Target, bacterial phosphoenolpyruvate synthase (possibly only one domain of it): MSKTLIGRAAGQGTAKGTAKIILSEKEFSKFQAGDILVTKQTSPAWTPLFAVAKAVVTELGGILSHAAIVAREYGIPAVVGVKNATKEIEDGSRLEVSGNEGKVEII
Starting antibody, heavy-chain then light-chain variable domain: VH: QVQLQESGPGLVKPSETLSLTCTVSGSSISSYGWHWVRQPPGKGLEGLGVILKSGKTKYNSALMSRVTISKDNSKSQVSLKMSSLTAADTAVYYCARDDEDEGMDVWGQGTTVTVSS VL: DIQMTQSPSSLSASLGDRVTISCSASQGIKRYLNWYQQKPDGTVKLLIYYTSSLQSGVPSRFSGSGSGTDYTLTISSLQPEDIATYYCQQDLRLPFTFGGGTKLEIK

Computed backbone of the complex, before any changes:
């Protein structure tokens, strides 16, 4: 039942945790500290979520995207450019984010 | 300090349903996962299942048709129900808190359940 | 489900001995392996998480190592309070599963 999604390695390390799908700033309040942020892309307004996120997964962007740069700054695992991540990952599912390999596994 | 206390009947008849409650103090329910683990006499620990902080549940595949785990955040309680009991279900039953990064970091004292006619 | 196998099932050692307990998984678990101690009175506590990280309050004589499918718990110098049964447990994939336990006695 596990599924592996592929993107670009953007922040080193490995983490496992609970996926939280956040599609707009209006949804920020549902994000809990220690969740794995799953979204389409991020911008400076999203930076406070990185301070409490265990890892970050985005559909769009490359190694110079806001998500990649901020994830490296905060030292958390990140995989960017994961095609259809917000549709392929169910909110609340368990993930293992392999930032060095650019992989996200639904576990 | 976080404390977990299991409670429920000590003696239950075969074919009945076991209901156990884990009362949690010093910790939020919603920020953690919660496991039930049992230990038959003279045997090892056997995980029964978990309710994750998201509310999703997963059960031991050998027992999944008989086990239900639920939580009540307002009462700070996690519950186990297990149907169709047999003598093989005689065990000490533990609840445990799951910190996703640090495993089952807090355990209850356990409660003994005997299944006998 | 991932099967966890511990060896030995029981072990007798002298005070001061170095004790090693082995744990093997039926598939790779990416170092998501925890160790628990169960005292004779039934009290269970977490000793080590993520292969080698000591839980707060655990004496430094306890250590863990391993990767892939094979993991070990080591007690560098056995103390009287270390009489217990030790369990490994994987927490990569649900359902989480325990090894069969290793009962440690002082001879």
């Amino acid at each position: 039942m596990s599924k592996t999604l592929i993107g670009r390695a953007a922040g080193q390390g490995t983490a496992k945790g609970t996926a939280k799908i956040i599609l707009s700033e209006k949804e920020f309040s549902k994000f809990q500290a220690g969740d794995i942020l799953v979204t389409k892309q991020t911008s400076p307004a999203w930076t406070p979520l990185f301070a409490v996120a265990k890892a970050v997964v985005t559909e769009l962007g490359g190694i110079l995207s806001h998500a990649a740069i901020v994830a490296r700054e905060y030292g958390i695992p990140a995989v960017v450019g994961v095609k259809n991540a917000t549709k392929e990952i169910e909110d609340g599912s368990r993930l293992e984010v392999s930032g060095n390999e650019g992989k996200v596994e639904i576990i | 300090q976080v404390q977990l206390q299991e409670s429920g009947p000590g003696l239950v008849k075969p074919s009945e349903t076991l209901s156990l409650t884990c009362t949690v103090s010093g910790s939020s329910i919603s920020s953690y996962g919660w496991h039930w683990v049992r230990q038959p006499p003279g045997k090892g620990l056997e995980g029964l299942g978990v309710i994750l902080k998201s509310g999703k549940t997963k059960y031991n595949s050998a027992l999944m048709s008989r086990v239900t785990i639920s939580k009540d955040n307002s009462k700070s309680q996690v519950s186990l129900k297990m149907s169709s009991l047999t003598a093989a279900d005689t065990a000490v039953y533990y609840c445990a808190r799951d910190d996703e990064d640090e495993g089952m970091d807090v355990w209850g004292q356990g409660t003994t359940v005997t299944v006998s006619s | 489900d991932i099967q966890m196998t511990q060896s030995p099932s029981s072990l007798s050692a002298s005070l001061g001995d170095r004790v090693t307990i082995s744990c093997s998984a039926s598939q790779g678990i990416k170092r998501y392996l925890n160790w628990y101690q169960q005292k004779p009175d039934g009290t269970v506590k977490l000793l080590i998480y993520y292969t080698s990280s000591l839980q707060s309050g655990v004496p430094s004589r306890f250590s863990g190592s391993g990767s892939g499918t094979d993991y070990t718990l080591t007690i560098s110098s056995l103390q009287p309070e270390d009489i217990a049964t030790y369990y490994c447990q994987q927490d990569l994939r649900l359902p989480f599963t325990f090894g069969g336990g290793t009962k440690l006695e002082i001879k």

Phosphoenolpyruvate synthase is the bacterial enzyme that makes phosphoenolpyruvate from pyruvate. The antibody was modelled against a patch made partly of strands (T14 to T18, G92, R94, E96 and E105) and partly of loops (S2, Q32, G34, D35, K54, E90 and I107). The patch is strongly charged and mixed in sign: K16, K54 and R94 are basic, while D35, E90, E96 and E105 are acidic. I107 offers a small greasy spot among them.

In the starting model, the heavy chain covered one side. Heavy-chain L52 lay against R94, K53 paired with D35, K56 paired with E90, and E100 and D101 both reached K54. The light chain covered the other side, with K30 paired to E96 and E105, Y32 resting on K16 and E96, and D91 paired with K16. Light-chain L92, R93, L94 and F96 filled in around R94, E105 and I107. Residues are numbered sequentially along each chain, not by an antibody scheme. The effects described below come from comparing how a structure-prediction model rated each interface, so structures and outcomes alike are computed, not measured.

The first variant carried the light-chain mutation R93→Y, in the third CDR. In the starting antibody, R93 formed a salt bridge with target E105. Predicted binding was improved, and Y93 became part of the template. The tyrosine kept a hydrogen bond to E105 and also lay against both E105 and I107, while heavy-chain D101 gained packing on K54 and light-chain L92 gained packing on E96. The likely reason is that an aromatic ring with a polar group could serve the acid and the greasy I107 together, which a charged arginine does less readily.

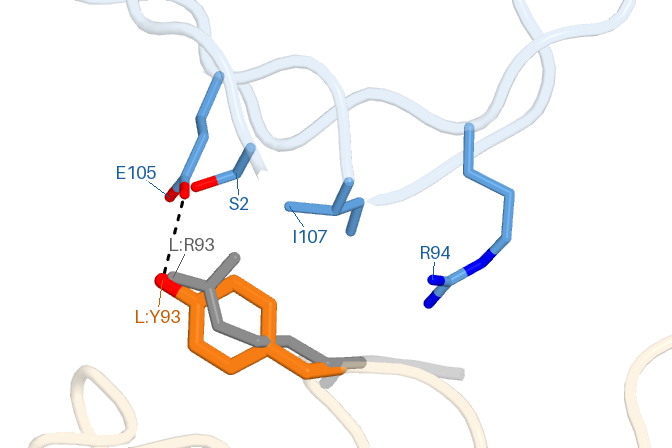
Light-chain R93→Y in close-up, with target residues S2, R94, E105 and I107; the old side chain is gray, the new one orange and the target blue. Only one of the repeated predictions is pictured each time, with dashes for its possible hydrogen bonds; the discussion ignores those that don't recur across predictions.

Next came light-chain K30→N, in the first CDR. K30 made salt bridges with two target acids, E96 and E105. Computed binding went down sharply, and the template was kept. The model found no dependable placement for the variant, so there were no new contacts to read. Asparagine is shorter and uncharged, and the loss of a positive charge facing two acids probably accounts for much of the fall.

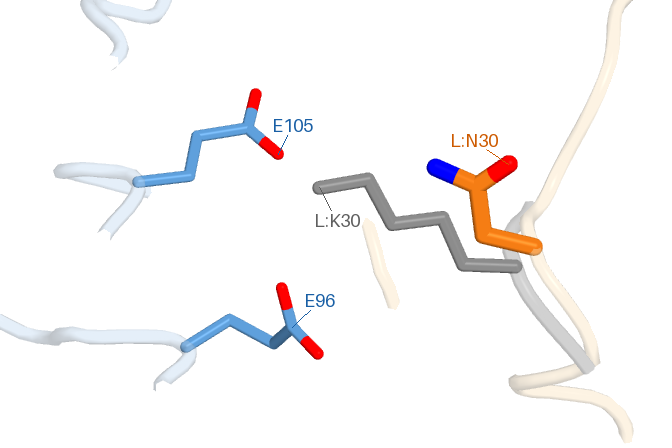
Light-chain K30→N, laid onto the earlier design's pose, near target residues E96 and E105.

The mutation in the following variant was heavy-chain K56→D, in the second CDR. In the template, K56 sat at the edge of the interface, only lightly touching target E90, D91, G92 and S93. The mutation was predicted to diminish binding by a large margin, and K56 stayed. No reliable pose emerged. Aspartate would put a negative charge beside E90 and D91, and that repulsion is a plausible cause, even though the lysine's own contacts looked slight.

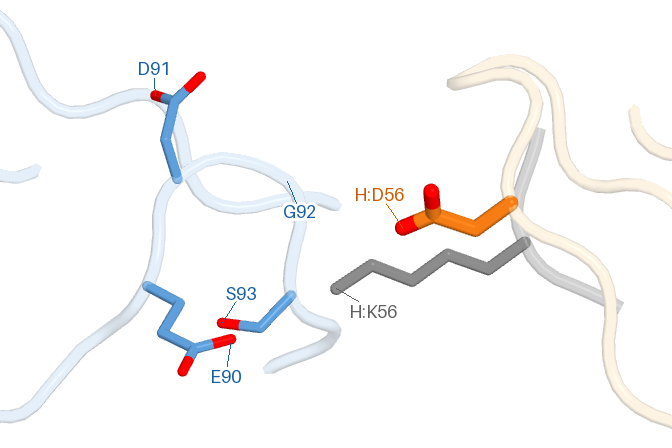
Heavy-chain K56→D beside target residues E90, D91, G92 and S93.

Light-chain position 93 was then revisited with Y93→S. The tyrosine was hydrogen-bonded to E105 and packed on E105 and I107. Predicted affinity fell steeply, and the template kept its tyrosine. The variant gave no trustworthy pose. Serine is polar but small and has no ring, so it probably could not replace the surface that tyrosine laid over E105 and I107.

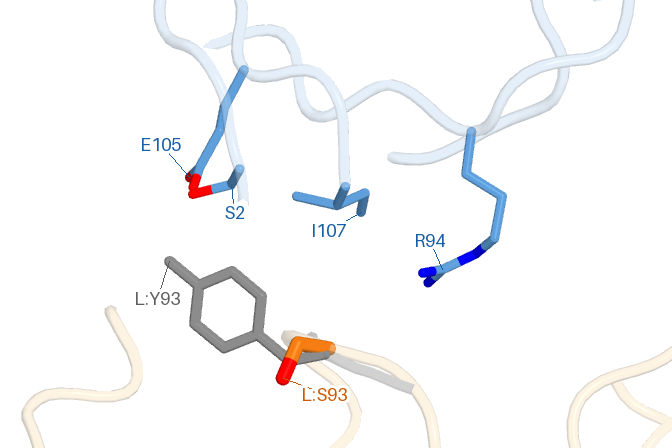
Light-chain Y93→S, laid onto the earlier design's pose, with target residues S2, R94, E105 and I107.

Its neighbour was changed next, as light-chain L92→Y. L92 made a backbone hydrogen bond to R94, while its side chain packed on E96 and I107. Computed binding went down by a wide margin, and L92 was retained. The model could not place the variant with confidence. Tyrosine is much bulkier than leucine, and it may simply have been too large for this spot.

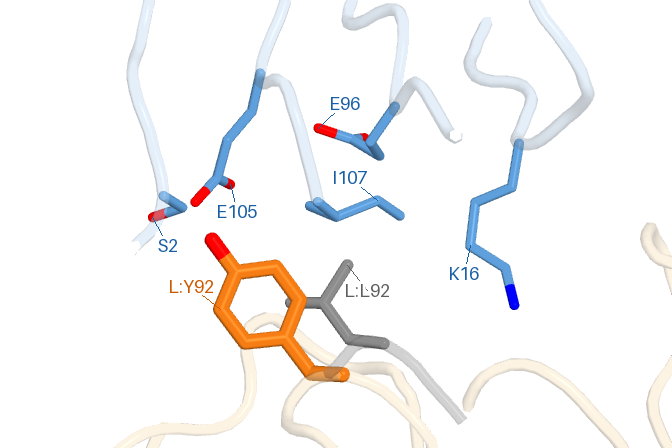
Light-chain L92→Y, laid onto the earlier design's pose, with target residues S2, K16, E96, E105 and I107.

Attention moved to heavy-chain K53→Y, in the second CDR. K53 packed on T18 and formed a salt bridge with D35. Predicted binding was reduced, though less drastically than in the variants that had lost their pose, and the template was unchanged. Y53 still packed on T18 and made a hydrogen bond to D35. Elsewhere, heavy-chain E100 gained a salt bridge with R94 and light-chain Y93 gained packing on S2, but heavy-chain S54 lost its packing on G92, E100 its hydrogen bond to T18 and D101 its packing on K54. An uncharged tyrosine probably answers the acid D35 less well than lysine does.

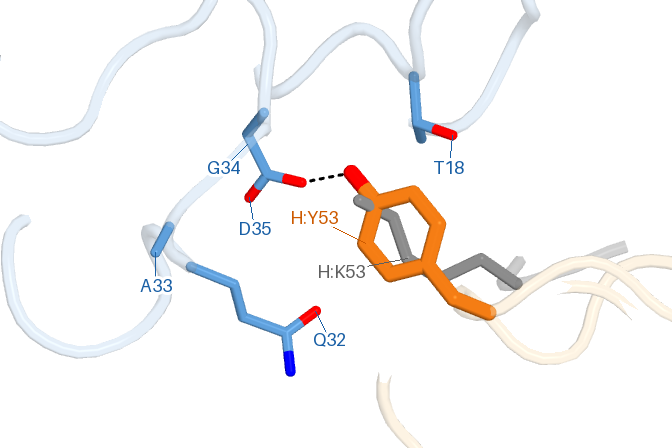
Heavy-chain K53→Y among target residues T18, Q32, A33, G34 and D35.

The next variant carried heavy-chain D101→K, in the third CDR, where D101 packed on K54. This mutation was predicted to diminish binding severely, and D101 was kept. The antibody shifted on the target, and K101 hardly met K54 at all. Heavy-chain L52 no longer packed on R94, E100 lost its backbone hydrogen bond to K16, and light-chain L92 lost its packing on E96. Two lysines facing each other would repel, which probably helped to push the loop away.

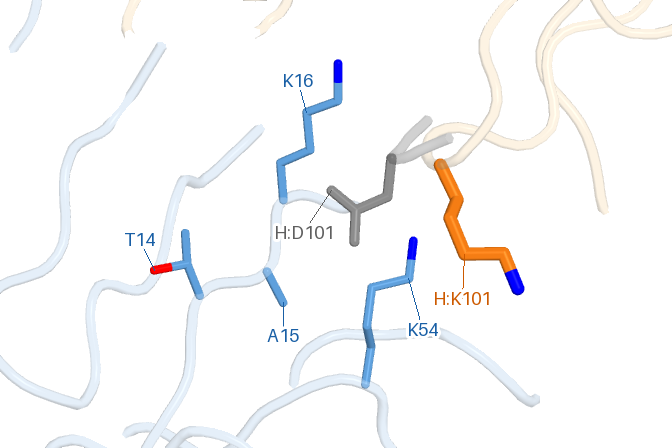
Heavy-chain D101→K with target residues T14, A15, K16 and K54.

Heavy-chain position 53 was then tried as K53→M, again replacing the lysine that packed on T18 and paired with D35. Predicted affinity dropped heavily, and the lysine remained in the template. No pose could be relied on. Methionine is of similar length but has no charge and cannot hydrogen-bond to D35 as lysine or tyrosine can, which fits the larger loss.

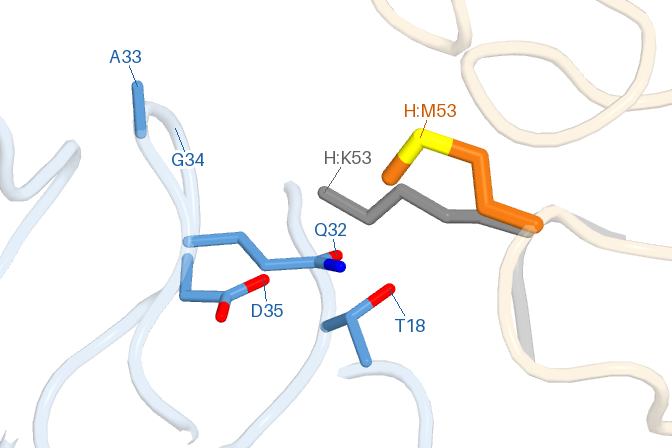
Heavy-chain K53→M with target residues T18, Q32, A33, G34 and D35.

The same lysine, with the same contacts to T18 and D35, was also replaced in the variant K53→Q. Computed binding went down just as markedly, and K53 stayed once more. Again the model offered no firm placement. Glutamine is polar but neutral, so polarity alone did not seem to make up for the missing positive charge.

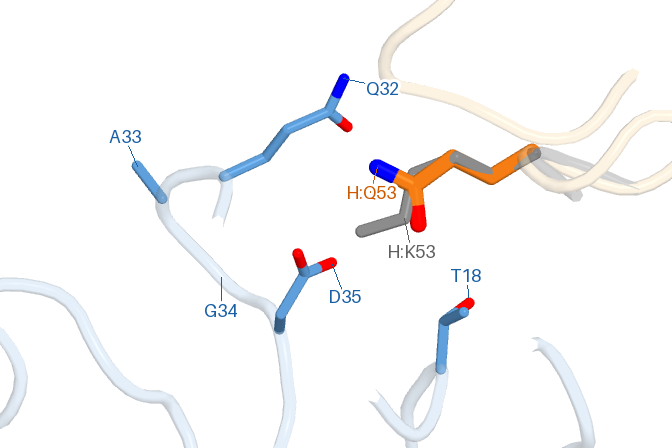
Heavy-chain K53→Q, laid onto the earlier design's pose, with target residues T18, Q32, A33, G34 and D35.

Heavy-chain M104→L, also in the third CDR, concerned a residue with no steady contact to the target. Predicted binding was improved, and L104 joined Y93 in the template. The leucine made no steady contact with the target either, so the contacts do not explain the gain. Both side chains are hydrophobic, and any benefit may have come from within the antibody, but that is only a guess.

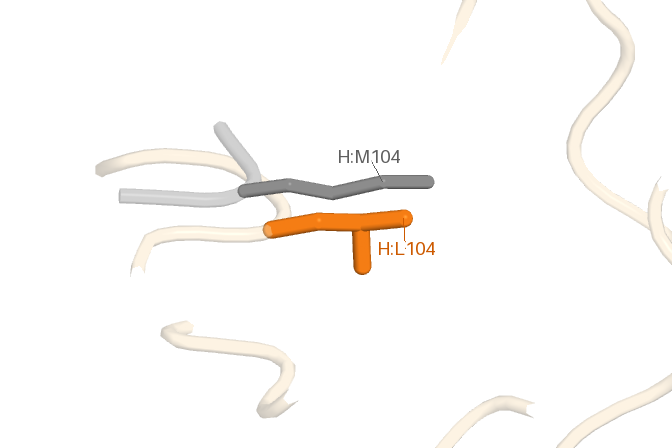
Heavy-chain M104→L, where no target residue is close enough to be drawn.

Another variant tested heavy-chain L52→F, in the second CDR. L52 packed on the target's R94. Predicted binding was greatly reduced, and L52 was kept. The model did not settle on a credible pose. Phenylalanine is larger and more rigid than leucine, and its bulk is a possible reason for the loss.

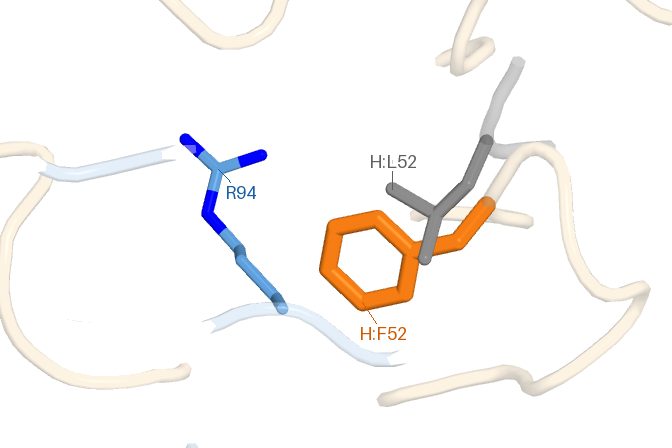
Heavy-chain L52→F beside target residue R94.

On the light chain, Y32→E changed a residue of the first CDR that packed on K16 and E96 and hydrogen-bonded to E96. Computed binding went down, and the tyrosine was retained. E32 packed on K16 and gained a salt bridge with it, but its negative charge now lay close to that of E96. Light-chain K30 also came near the like-charged K103 of the target. Light-chain Y93 gained packing on S2 and L94 a backbone hydrogen bond to I107, whereas heavy-chain E100 lost hydrogen bonds to K16 and T18, and light-chain L92 its packing on E96. The new pairing with K16 apparently did not repay the repulsion from E96 and the other losses.

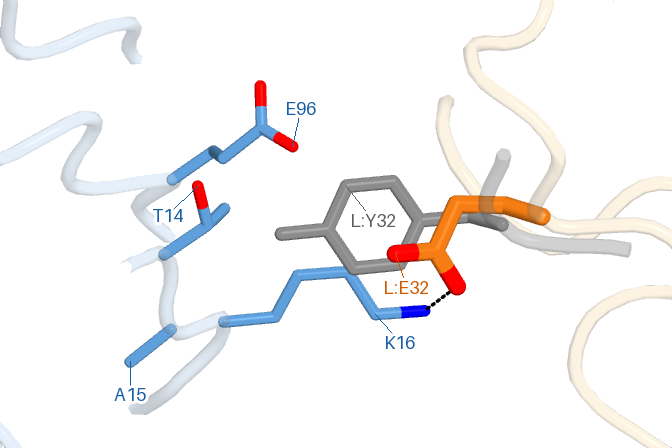
Light-chain Y32→E with target residues T14, A15, K16 and E96.

Heavy-chain position 52 was taken up again with L52→Q. The leucine still packed on R94. This mutation was predicted to boost binding, and Q52 entered the template alongside Y93 and L104. Q52 kept the packing on R94, while light-chain F96 lost its own packing on the same arginine. A polar side chain close to leucine in size may suit a charged neighbour better than a purely greasy one, though the contacts alone show no clear gain.

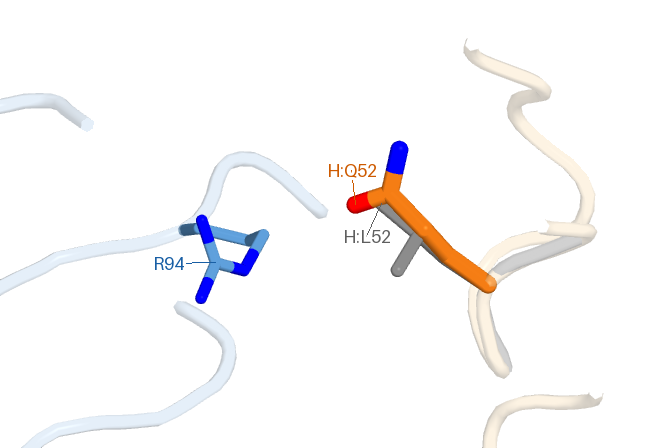
Heavy-chain L52→Q beside target residue R94.

The light-chain mutation D91→N affected a residue whose backbone hydrogen-bonded to K16 and R94, and whose side chain formed a salt bridge with K16. Predicted affinity fell a long way, and D91 stayed in place. No dependable pose was returned. Asparagine is nearly the same size as aspartate but neutral, so the lost charge opposite K16 is the most likely culprit.

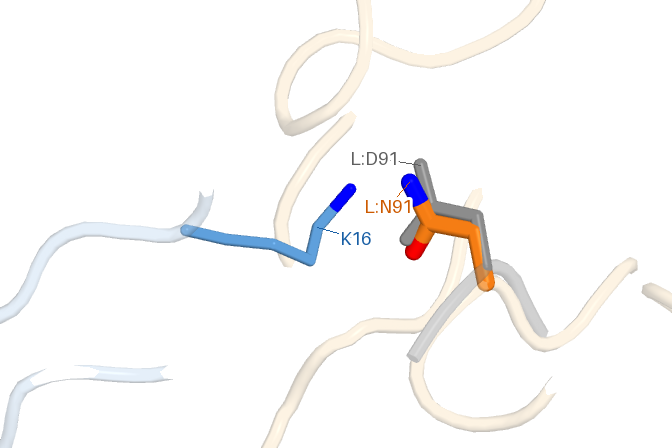
Light-chain D91→N, laid onto the earlier design's pose, beside target residue K16.

Light-chain L92 was next replaced by methionine, L92→M. The leucine still made its backbone hydrogen bond to R94 and packed on E96 and I107. Predicted binding was reduced, and the leucine was kept. M92 held the backbone hydrogen bond and the packing on E96 but lost I107. Methionine is also hydrophobic, so the missing contact with I107, rather than any change in polarity, is the likelier reason.

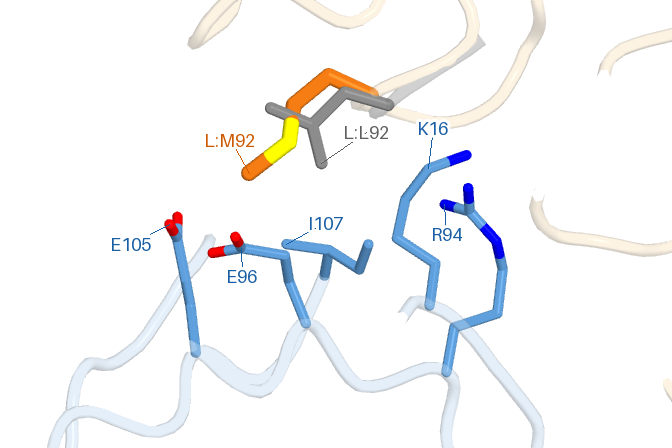
Light-chain L92→M with target residues K16, R94, E96, E105 and I107.

The same leucine, with the same contacts, was then exchanged for glutamine, L92→Q. Computed binding went down by a large amount, and the template was left as it stood. Q92 made a hydrogen bond to E105 but lost the leucine's contacts with R94, E96 and I107. Heavy-chain K56 gained packing on E90, D98 a salt bridge with R94 and E100 a backbone hydrogen bond to R94. Against that, E100 lost its backbone hydrogen bond to K16, D101 its packing on K54 and light-chain Y50 its hydrogen bond to T14. A polar side chain probably suits the greasy I107 poorly, and the gains elsewhere did not compensate.

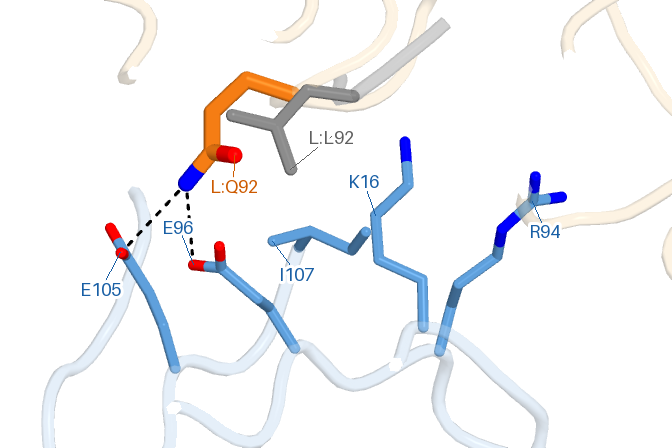
Light-chain L92→Q with target residues K16, R94, E96, E105 and I107.

The best design therefore carried light-chain R93→Y with heavy-chain M104→L and L52→Q, and its predicted binding was far better than that of the starting antibody: VH: QVQLQESGPGLVKPSETLSLTCTVSGSSISSYGWHWVRQPPGKGLEGLGVIQKSGKTKYNSALMSRVTISKDNSKSQVSLKMSSLTAADTAVYYCARDDEDEGLDVWGQGTTVTVSS VL: DIQMTQSPSSLSASLGDRVTISCSASQGIKRYLNWYQQKPDGTVKLLIYYTSSLQSGVPSRFSGSGSGTDYTLTISSLQPEDIATYYCQQDLYLPFTFGGGTKLEIK

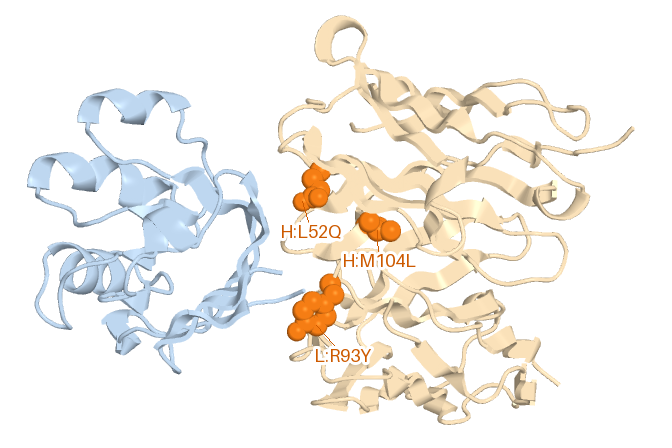
The whole final complex, with the target in pale blue, the antibody in pale orange and the side chains that differ from the start shown as orange spheres.

Taken together, the predictions favored a binder that matched this target's charges one by one. Positive side chains were preferred opposite its acids: light-chain K30 facing E96 and E105, and heavy-chain K53 facing D35. At position 53, tyrosine cost less than methionine or glutamine, but none equalled lysine. Heavy-chain K56, near E90 and D91, was tested only against aspartate, so the safe lesson is to avoid a negative charge there. Negative side chains were favored opposite the basic residues, with light-chain D91 facing K16 and heavy-chain D101 facing K54. Heavy-chain E100 also touched K16, G17, T18 and K54 in the final model, but it was never varied, so its importance is only suggested.

Between the charges, shape and greasiness seemed to matter. Light-chain position 93 favored tyrosine, which covered both E105 and I107, over arginine and especially over serine. Position 92 favored leucine; methionine was worse, and tyrosine and glutamine were much worse. Light-chain Y32 was preferred to glutamate, whose charge sat too near E96. Beside R94, heavy-chain position 52 accepted glutamine better than leucine and did not tolerate phenylalanine. Leucine at heavy-chain position 104 also helped in the predictions, for reasons the contacts do not show. For the next design, the predictions favor keeping the charged pairs intact, keeping leucine and tyrosine side by side over I107, and avoiding like charges or added bulk at these positions.